The target was a putative DNA-binding transcriptional regulator from Ewingella americana.

Target sequence: MSELADLLRQGSLTAKEIMAQIGVSQATLSRRLAEQSDVRKIGRGKSTRYALLRPVGGESEFPLYRIDTQGHAEQIGSIVSIWPAESCAFETADGQCALFDGLPWFITDMRPQGFLGRAWGRDVSALLALPEDIKLWNESQTLLALSRHGNETVGNLIVGQAAYQQWALKPDESAVAWRGKISAFEDLAQKSLAGKRWALRQGGNSQSLAFLSSIRRSQLPTF

Starting binder sequence: SILEVIAYQEGDDFAILIRSEDGKSLFLEKVGNRFVVPVLDSEGELLRVVRHRGPFTEESLEEVLRRLMEGLSPEQRAFVERALEAIKQVYFPR

A model of the two together, with the target as the first chain:
């Protein structure tokens, strides 16, 4: 670990701060920065800082995409995982930067909640050997889960290249997987007061799903 | 015949299951700005899956189910058309 990396492991610094702390010239700093492959320049102009990259799942930069109402994706910035542990930077496309001691609120809000979120969390926790309860995930675990398996999370944001590529792809061809999801949905809907159940009679174009006296009431949760 | 319709809503996300008396199933799961629609036959074998990237609207629902029907038998298409009507009554009521 170089002296520069040791310093930046404690937090990002400006070039001026680095030179003052390790006692080197600008020319020497430029050479050391060129030699240190895991140091990232973030921000622009007077807000320029240098940070030591921190791998999360083997990656340190996670593009953030916004999906519009037409289904088109636009990259609006990047999350950069840096030292000290759990810290990150958010860089916008125009080069503005904000530093965070953990994940920004708009990333943690991407964690799905409710029934569909519990299903997602159970599946992802099994794949990544994480706690089943999403609330127990630390910041790096949350970023990892979202970046690898967040292609179907709630809202209009996708973080990470892997999740974005999966969002652009498709399909689940497994009948077994779909039967399992459908069975889990039925079990939850049957046990939940929030689920709704109806019958639709044959030829019922003009018939409303009359909340439908033909369904046994013991199986009708209320909304 | 009677269709069983089971729906569950959490925030802006939801899922709905349509099942015929002989056991055919159509499931729709909407999460964020996408939804997916598998169709299974009465023996539980996967007939087709269509995925949509974009918002859930009456128009996108109709397009997805039309694409779903392209590879199905007349009996299976009739089931999907009835499922479409049920889904529209739940999410796009008059």
């Amino acid at each position: 670990m170089s002296e520069l990396a040791d310093l930046l492991r404690q937090g990002s610094l400006t070039a001026k701060e680095i030179m003052a702390q390790i006692g080197v010239s600008q020319a020497t700093l430029s050479r050391r920065l060129a030699e240190q492959s895991d140091v990232r320049k973030i921000g622009r102009g007077k807000s320029t800082r240098y940070a030591l990259l921190r791998p999360v799942g083997g990656e340190s930069e996670f593009p953030l995409y916004r999906i519009d109402t037409q289904g088109h994706a636009e990259q609006i910035g990047s999350i950069v995982s840096i030292w000290p542990a759990e810290s990150c930077a958010f860089e916008t496309a125009d080069g503005q930067c904000a530093l965070f001691d953990g994940l920004p609120w708009f990333i943690t809000d991407m964690r799905p909640q409710g029934f569909l979120g519990r299903a997602w969390g159970r599946d992802v926790s099994a794949l990544l050997a994480l706690p089943e309860d999403i609330k127990l995930w630390n910041e790096s675990q949350t970023l990892l889960a979202l970046s690898r398996h967040g292609n179907e999370t709630v809202g209009n944001l996708i973080v990470g290249q892997a999740a974005y590529q999966q969002w652009a792809l498709k399909p689940d061809e497994s009948a077994v997987a779909w039967r399992g999801k459908i069975s889990a949905f039925e079990d939850l809907a049957q046990k939940s007061l929030a689920g709704k159940r109806w019958a639709l009679r044959q030829g019922g174009n003009s018939q409303s799903l009359a909340f439908l006296s033909s369904i046994r009431r013991s199986q009708l949760p209320t909304f | 015949s009677i269709l069983e319709v089971i729906a569950y809503q959490e925030g802006d996300d939801f899922a709905i299951l349509i099942r015929s008396e002989d056991g055919k199933s159509l499931f729709l799961e909407k999460v964020g700005n996408r939804f997916v629609v598998p169709v299974l036959d009465s023996e539980g074998e996967l007939l087709r899956v269509v995925r949509h990237r974009g918002p859930f609207t009456e128009e996108s629902l109709e397009e997805v189910l039309r694409r779903l029907m392209e590879g199905l038998s007349p009996e299976q298409r009739a089931f999907v058309e009835r499922a479409l009507e049920a889904i529209k009554q739940v999410y796009f009521p008059r």

All structures and binding outcomes described here were computed, not measured.

The first design carried R53L, in the binder's fifth strand, and left predicted binding essentially unchanged. The arginine had only grazed target W167, and the leucine found no lasting partner, so there was little to lose and nothing was added. The starting binder remained the parent.

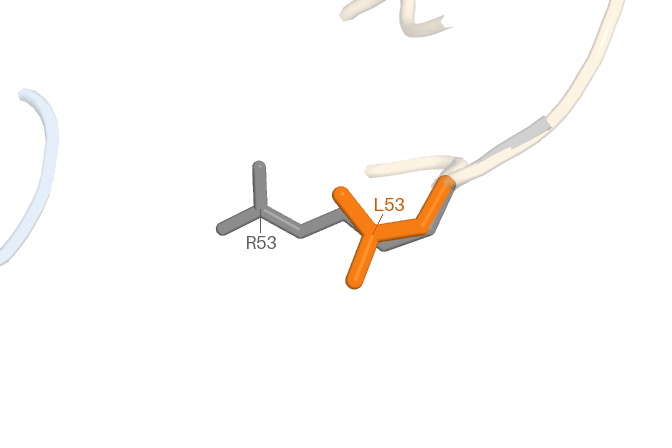
R53L, with the old side chain in gray and the new in orange; target residues, blue in these close-ups, are too distant to appear. Here and below, any dashes link polar atoms that lie close in one sampled model; the discussion ignores those that don't recur across predictions.

Combining I2E in the first strand with G32R in a loop produced a predicted gain. I2 had rested against target L200, whereas E2 lay against A199 and R201 and formed a salt bridge with the latter. G32 had made no persistent contact, but R32 reached target D109, R32's positive charge pairing with the carboxylate while it also hydrogen-bonded to that residue's backbone and to Q113. Both mutations supplied complementary charges, and this design could not apportion the credit. It became the parent.

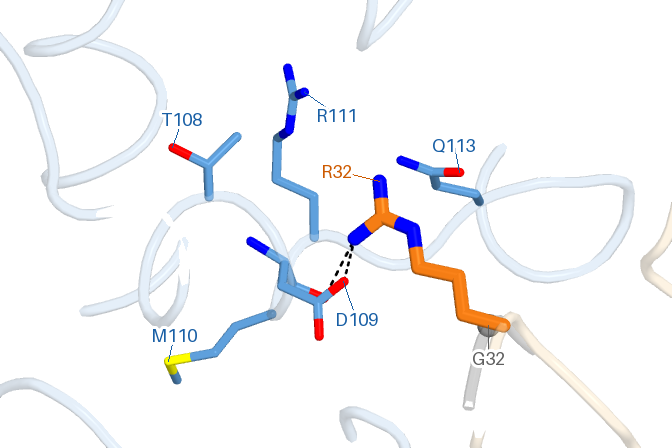
G32R beside target T108, D109, M110, R111 and Q113.

F27P in the third strand, together with Q89E in the second helix, was predicted to destabilize the complex severely. F27 had sat against target I182 and F185, and Q89 had hydrogen-bonded to the backbone of Q207 and L209. The variant could not be placed reliably, so its contacts were unknown. Proline removes both an aromatic ring and a backbone hydrogen-bond donor, making it a plausible cause, but the glutamate could also have contributed. Neither was kept.

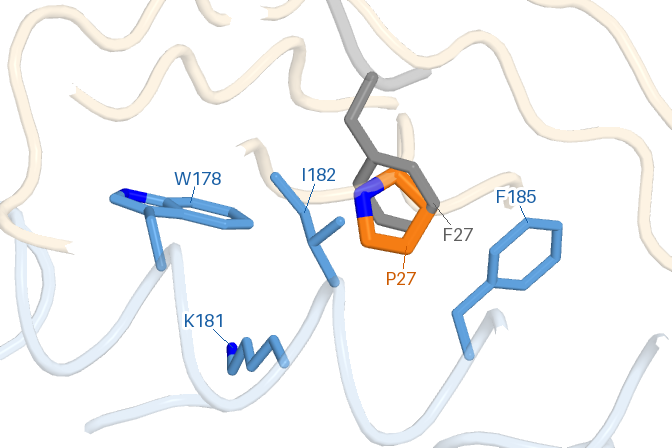
F27P, overlaid on the earlier pose, with target W178, K181, I182 and F185.

With R53T, the modelled interface neither improved nor deteriorated appreciably. In this parent R53 hydrogen-bonded to target N156, while the shorter threonine held no consistent contact. The arginine's bond therefore seemed to be worth little, and the parent was retained.

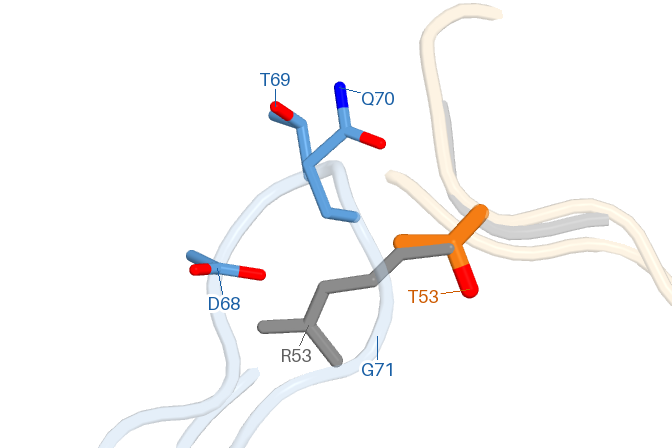
R53T with target D68, T69, Q70 and G71.

L3M, in the first strand, had no appreciable effect on expected affinity and was set aside. Both residues leaned on target L200 and shared a backbone hydrogen bond with it. Such pairing between main chains would be expected to survive an exchange of similar hydrophobic side chains.

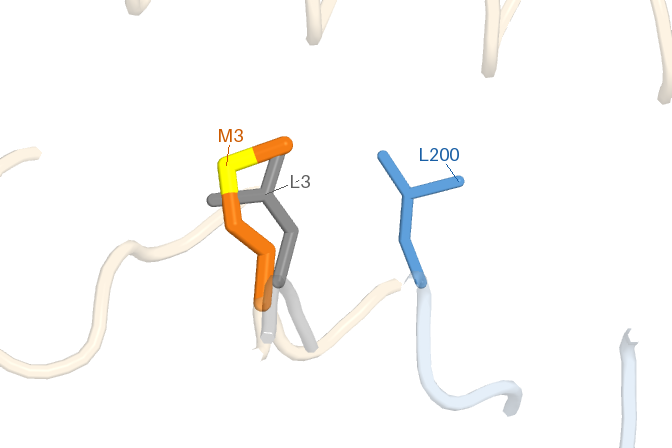
L3M next to target L200.

Predicted binding was stronger with R34N, in the fourth strand. The arginine had formed a salt bridge with target D109; the asparagine instead hydrogen-bonded to both the side chain and the backbone of D109, while still touching V154 and G155. Binder R51 also gained contacts with G155 and N156. With R32 already available to pair with D109, a compact amide may have fitted better than a second long cation. This design became the parent.

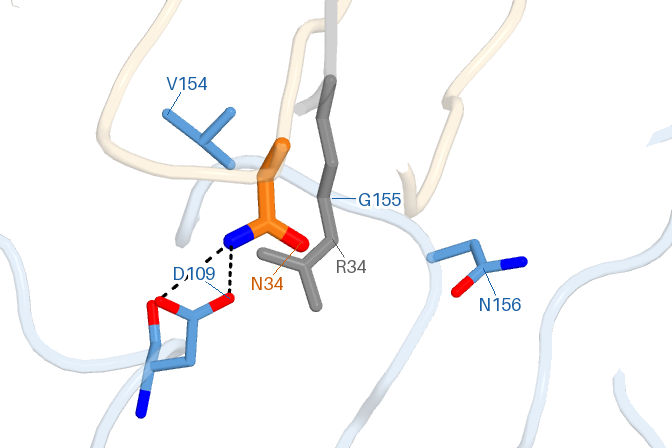
R34N among target D109, V154, G155 and N156.

R67Y, in the first helix, brought neither a predicted gain nor a loss. Tyrosine preserved the arginine's contact with target T69 and added a hydrogen bond to it. A bond that probably lay exposed to water may have offered little net benefit, and the mutation was not adopted.

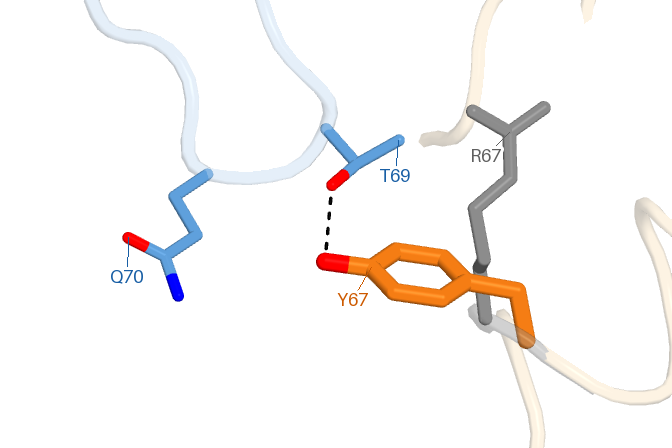
R67Y near target T69 and Q70.

R53T, now made in the parent containing N34, was expected to enhance affinity greatly. R53 had touched only target L157, whereas T53 nestled against W105 and L157 and hydrogen-bonded to the backbone and side chain of N156. Binder N33 also gained contacts with W105 and D109. Threonine offers a methyl group for nonpolar neighbours and a hydroxyl for polar ones, which suited this mixed site. Because the two parents given R53T differed only at position 34, its benefit appeared to depend on N34, perhaps because that residue let this edge of the binder settle closer. The design became the parent.

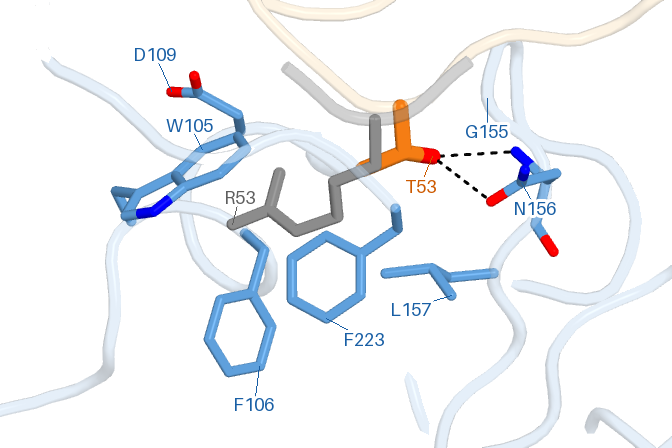
R53T with target W105, F106, D109, G155, N156, L157 and F223.

The loop reversion R32G caused a large predicted loss. R32 had lain across target D109, R111 and Q113, hydrogen-bonding to the backbones of the first two and to Q113. Glycine replaced none of this, and binder N33 lost its contact with W105 and its backbone bond to D109. This single mutation showed the value of the arginine in this parent, despite the nearby positive charge of target R111. R32 stayed.

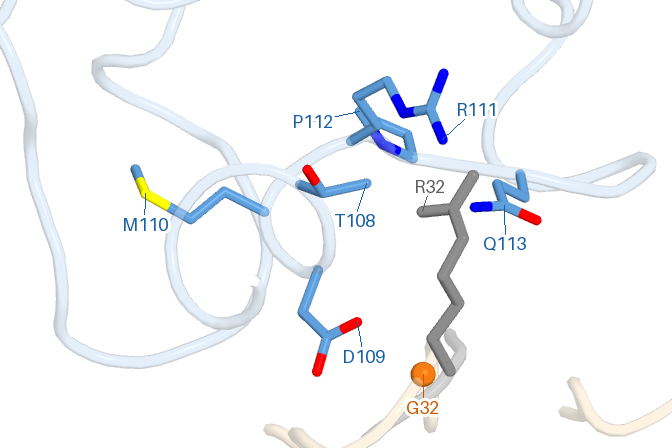
R32G alongside target T108, D109, M110, R111, P112 and Q113.

Pairing V5M in the first strand with P93T near the C terminus left the modelled interface about as good as before. Methionine maintained the valine's backbone hydrogen bond and packing with target W198, and neither residue at position 93 engaged the target consistently. The longer hydrophobic side chain found no new partner, and neither mutation was carried forward.

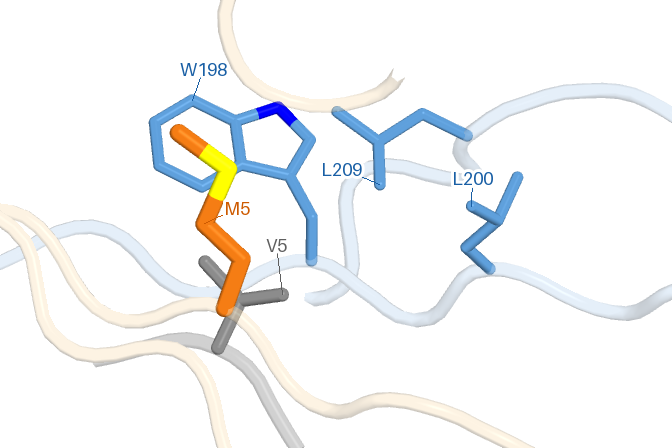
V5M with target W198, L200 and L209.

Predicted binding was much weaker with T53P, which was discarded. Proline touched target T69 and N156 but gave up the threonine's hydrogen bonds to N156 and its packing with W105 and L157. Lacking both a hydroxyl and a backbone NH, it was probably unable to reproduce that fit and may also have distorted the fifth strand.

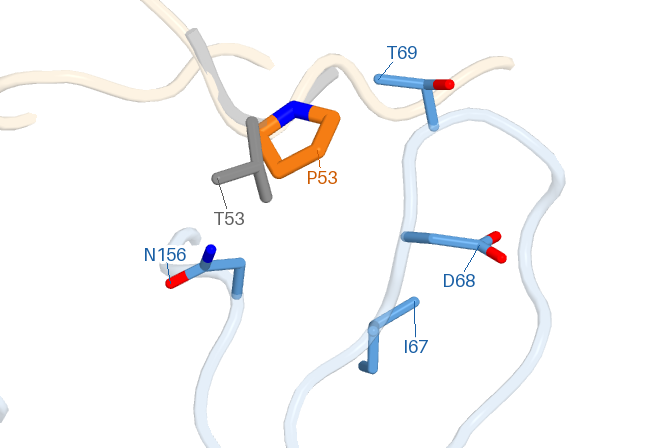
T53P near target I67, D68, T69 and N156.

L3W made no real difference to the predicted stability of the complex. The backbone hydrogen bond to target L200 persisted, and the indole added packing against the same residue. As with methionine, the result suggested that this first-strand position relied mainly on its main chain. The parent kept its leucine.

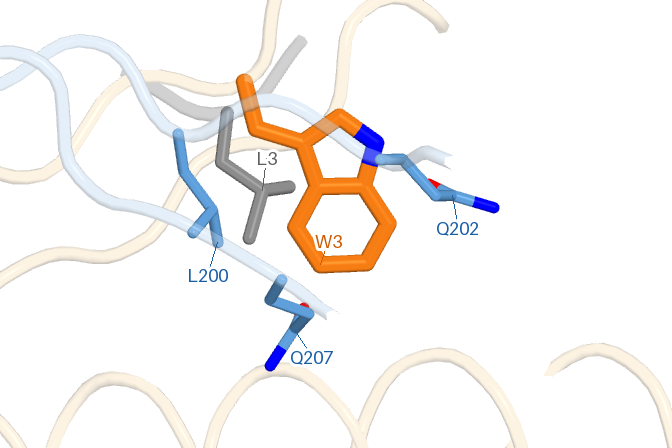
L3W beside target L200, Q202 and Q207.

With T53E, the modelled interface deteriorated sharply. Glutamate formed a salt bridge with target R66 and still hydrogen-bonded to N156, but lost W105, L157 and the bond to the N156 backbone. The binder also shifted, separating its F27 from target W178. A long, charged side chain apparently could not occupy the snug site used by threonine, and the new ion pair did not compensate. T53 was retained.

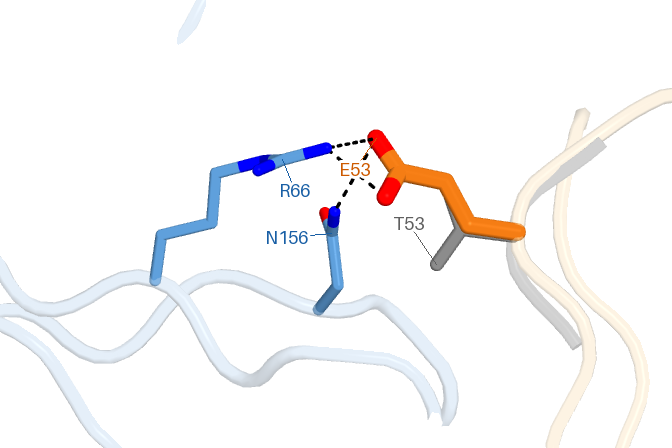
T53E with target R66 and N156.

Expected affinity held steady with Q89A, in the second helix. The glutamine only brushed target L200 in this parent, and alanine only brushed L209, so the side chain seemed to contribute little. The parent was unchanged.

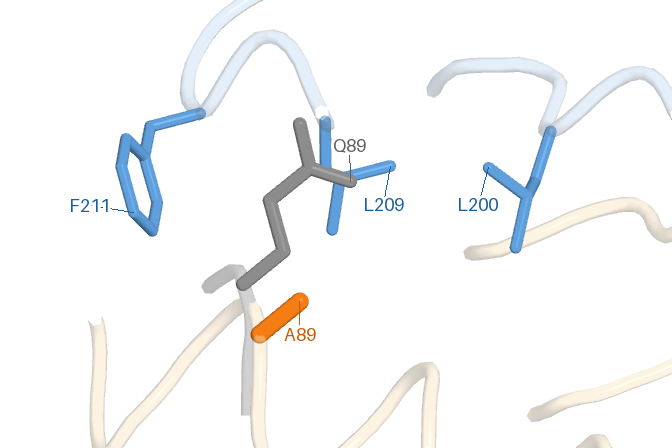
Q89A near target L200, L209 and F211.

E4A, in the first strand, left predicted binding at about the parent's level. It removed a salt bridge with target R197, leaving an alanine in marginal contact with W198. Surface ion pairs compete with water, which may explain why this one was dispensable. The mutation was not kept.

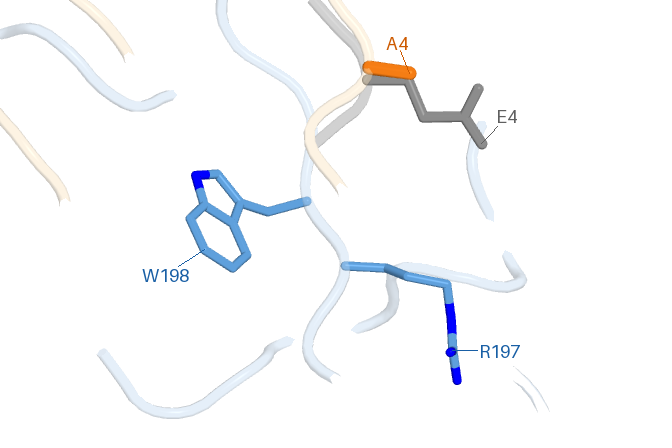
E4A with target R197 and W198.

E10N, further along that strand, was also predicted to be neutral. E10 had touched target G114, hydrogen-bonded to the F115 backbone and formed a salt bridge with R118, whereas asparagine scarcely reached F115. The contacts did not explain why so much could be given up at no evident cost. The parent was retained.

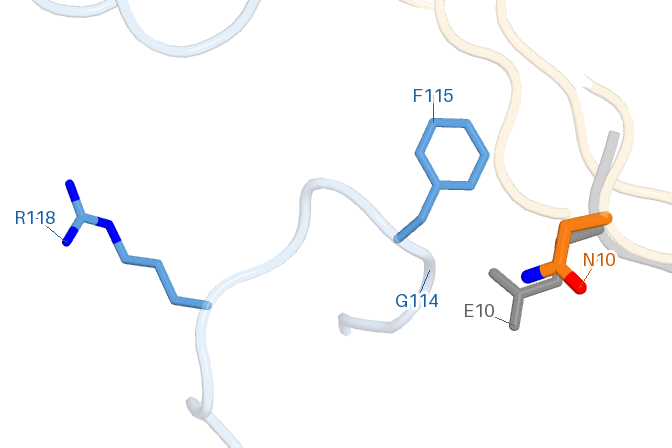
E10N beside target G114, F115 and R118.

The best design overall carried I2E, G32R, R34N and R53T, and was predicted to bind far more strongly than the starting binder, with a confidently modelled interface.

Final binder sequence: SELEVIAYQEGDDFAILIRSEDGKSLFLEKVRNNFVVPVLDSEGELLRVVRHTGPFTEESLEEVLRRLMEGLSPEQRAFVERALEAIKQVYFPR

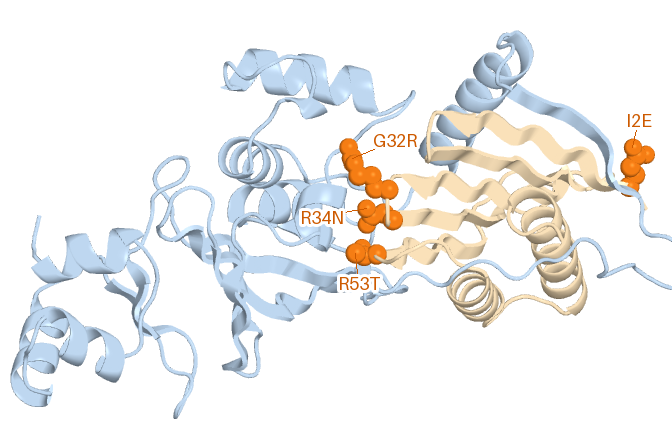
The final complex, with the target in pale blue, the binder in pale orange and the mutated side chains as orange spheres.

The predictions favored a binder that paired its first strand, through positions 3, 5 and 7, with target L200, W198 and K196. Hydrophobic and aromatic binder residues, including I6, Y8, L17, F27, V36 and L46, covered the target helix bearing W178, I182 and F185, although none of these was tested alone. The clearest predicted gains lay around target W105, D109, Q113 and N156. There the binder did best with arginine at 32 to reach D109 and Q113, a compact amide at 34 for D109 and, given that amide, threonine at 53 to combine packing on W105 and L157 with hydrogen bonds to N156.

Glutamate at 2 complemented target R201, but its separate value was not established. Larger hydrophobic residues at 3 and 5 brought no predicted benefit, and the salt bridges at 4 and 10 could each be spared. The predictions argued against glycine at 32, proline or glutamate at 53, and the combination of proline at 27 with glutamate at 89.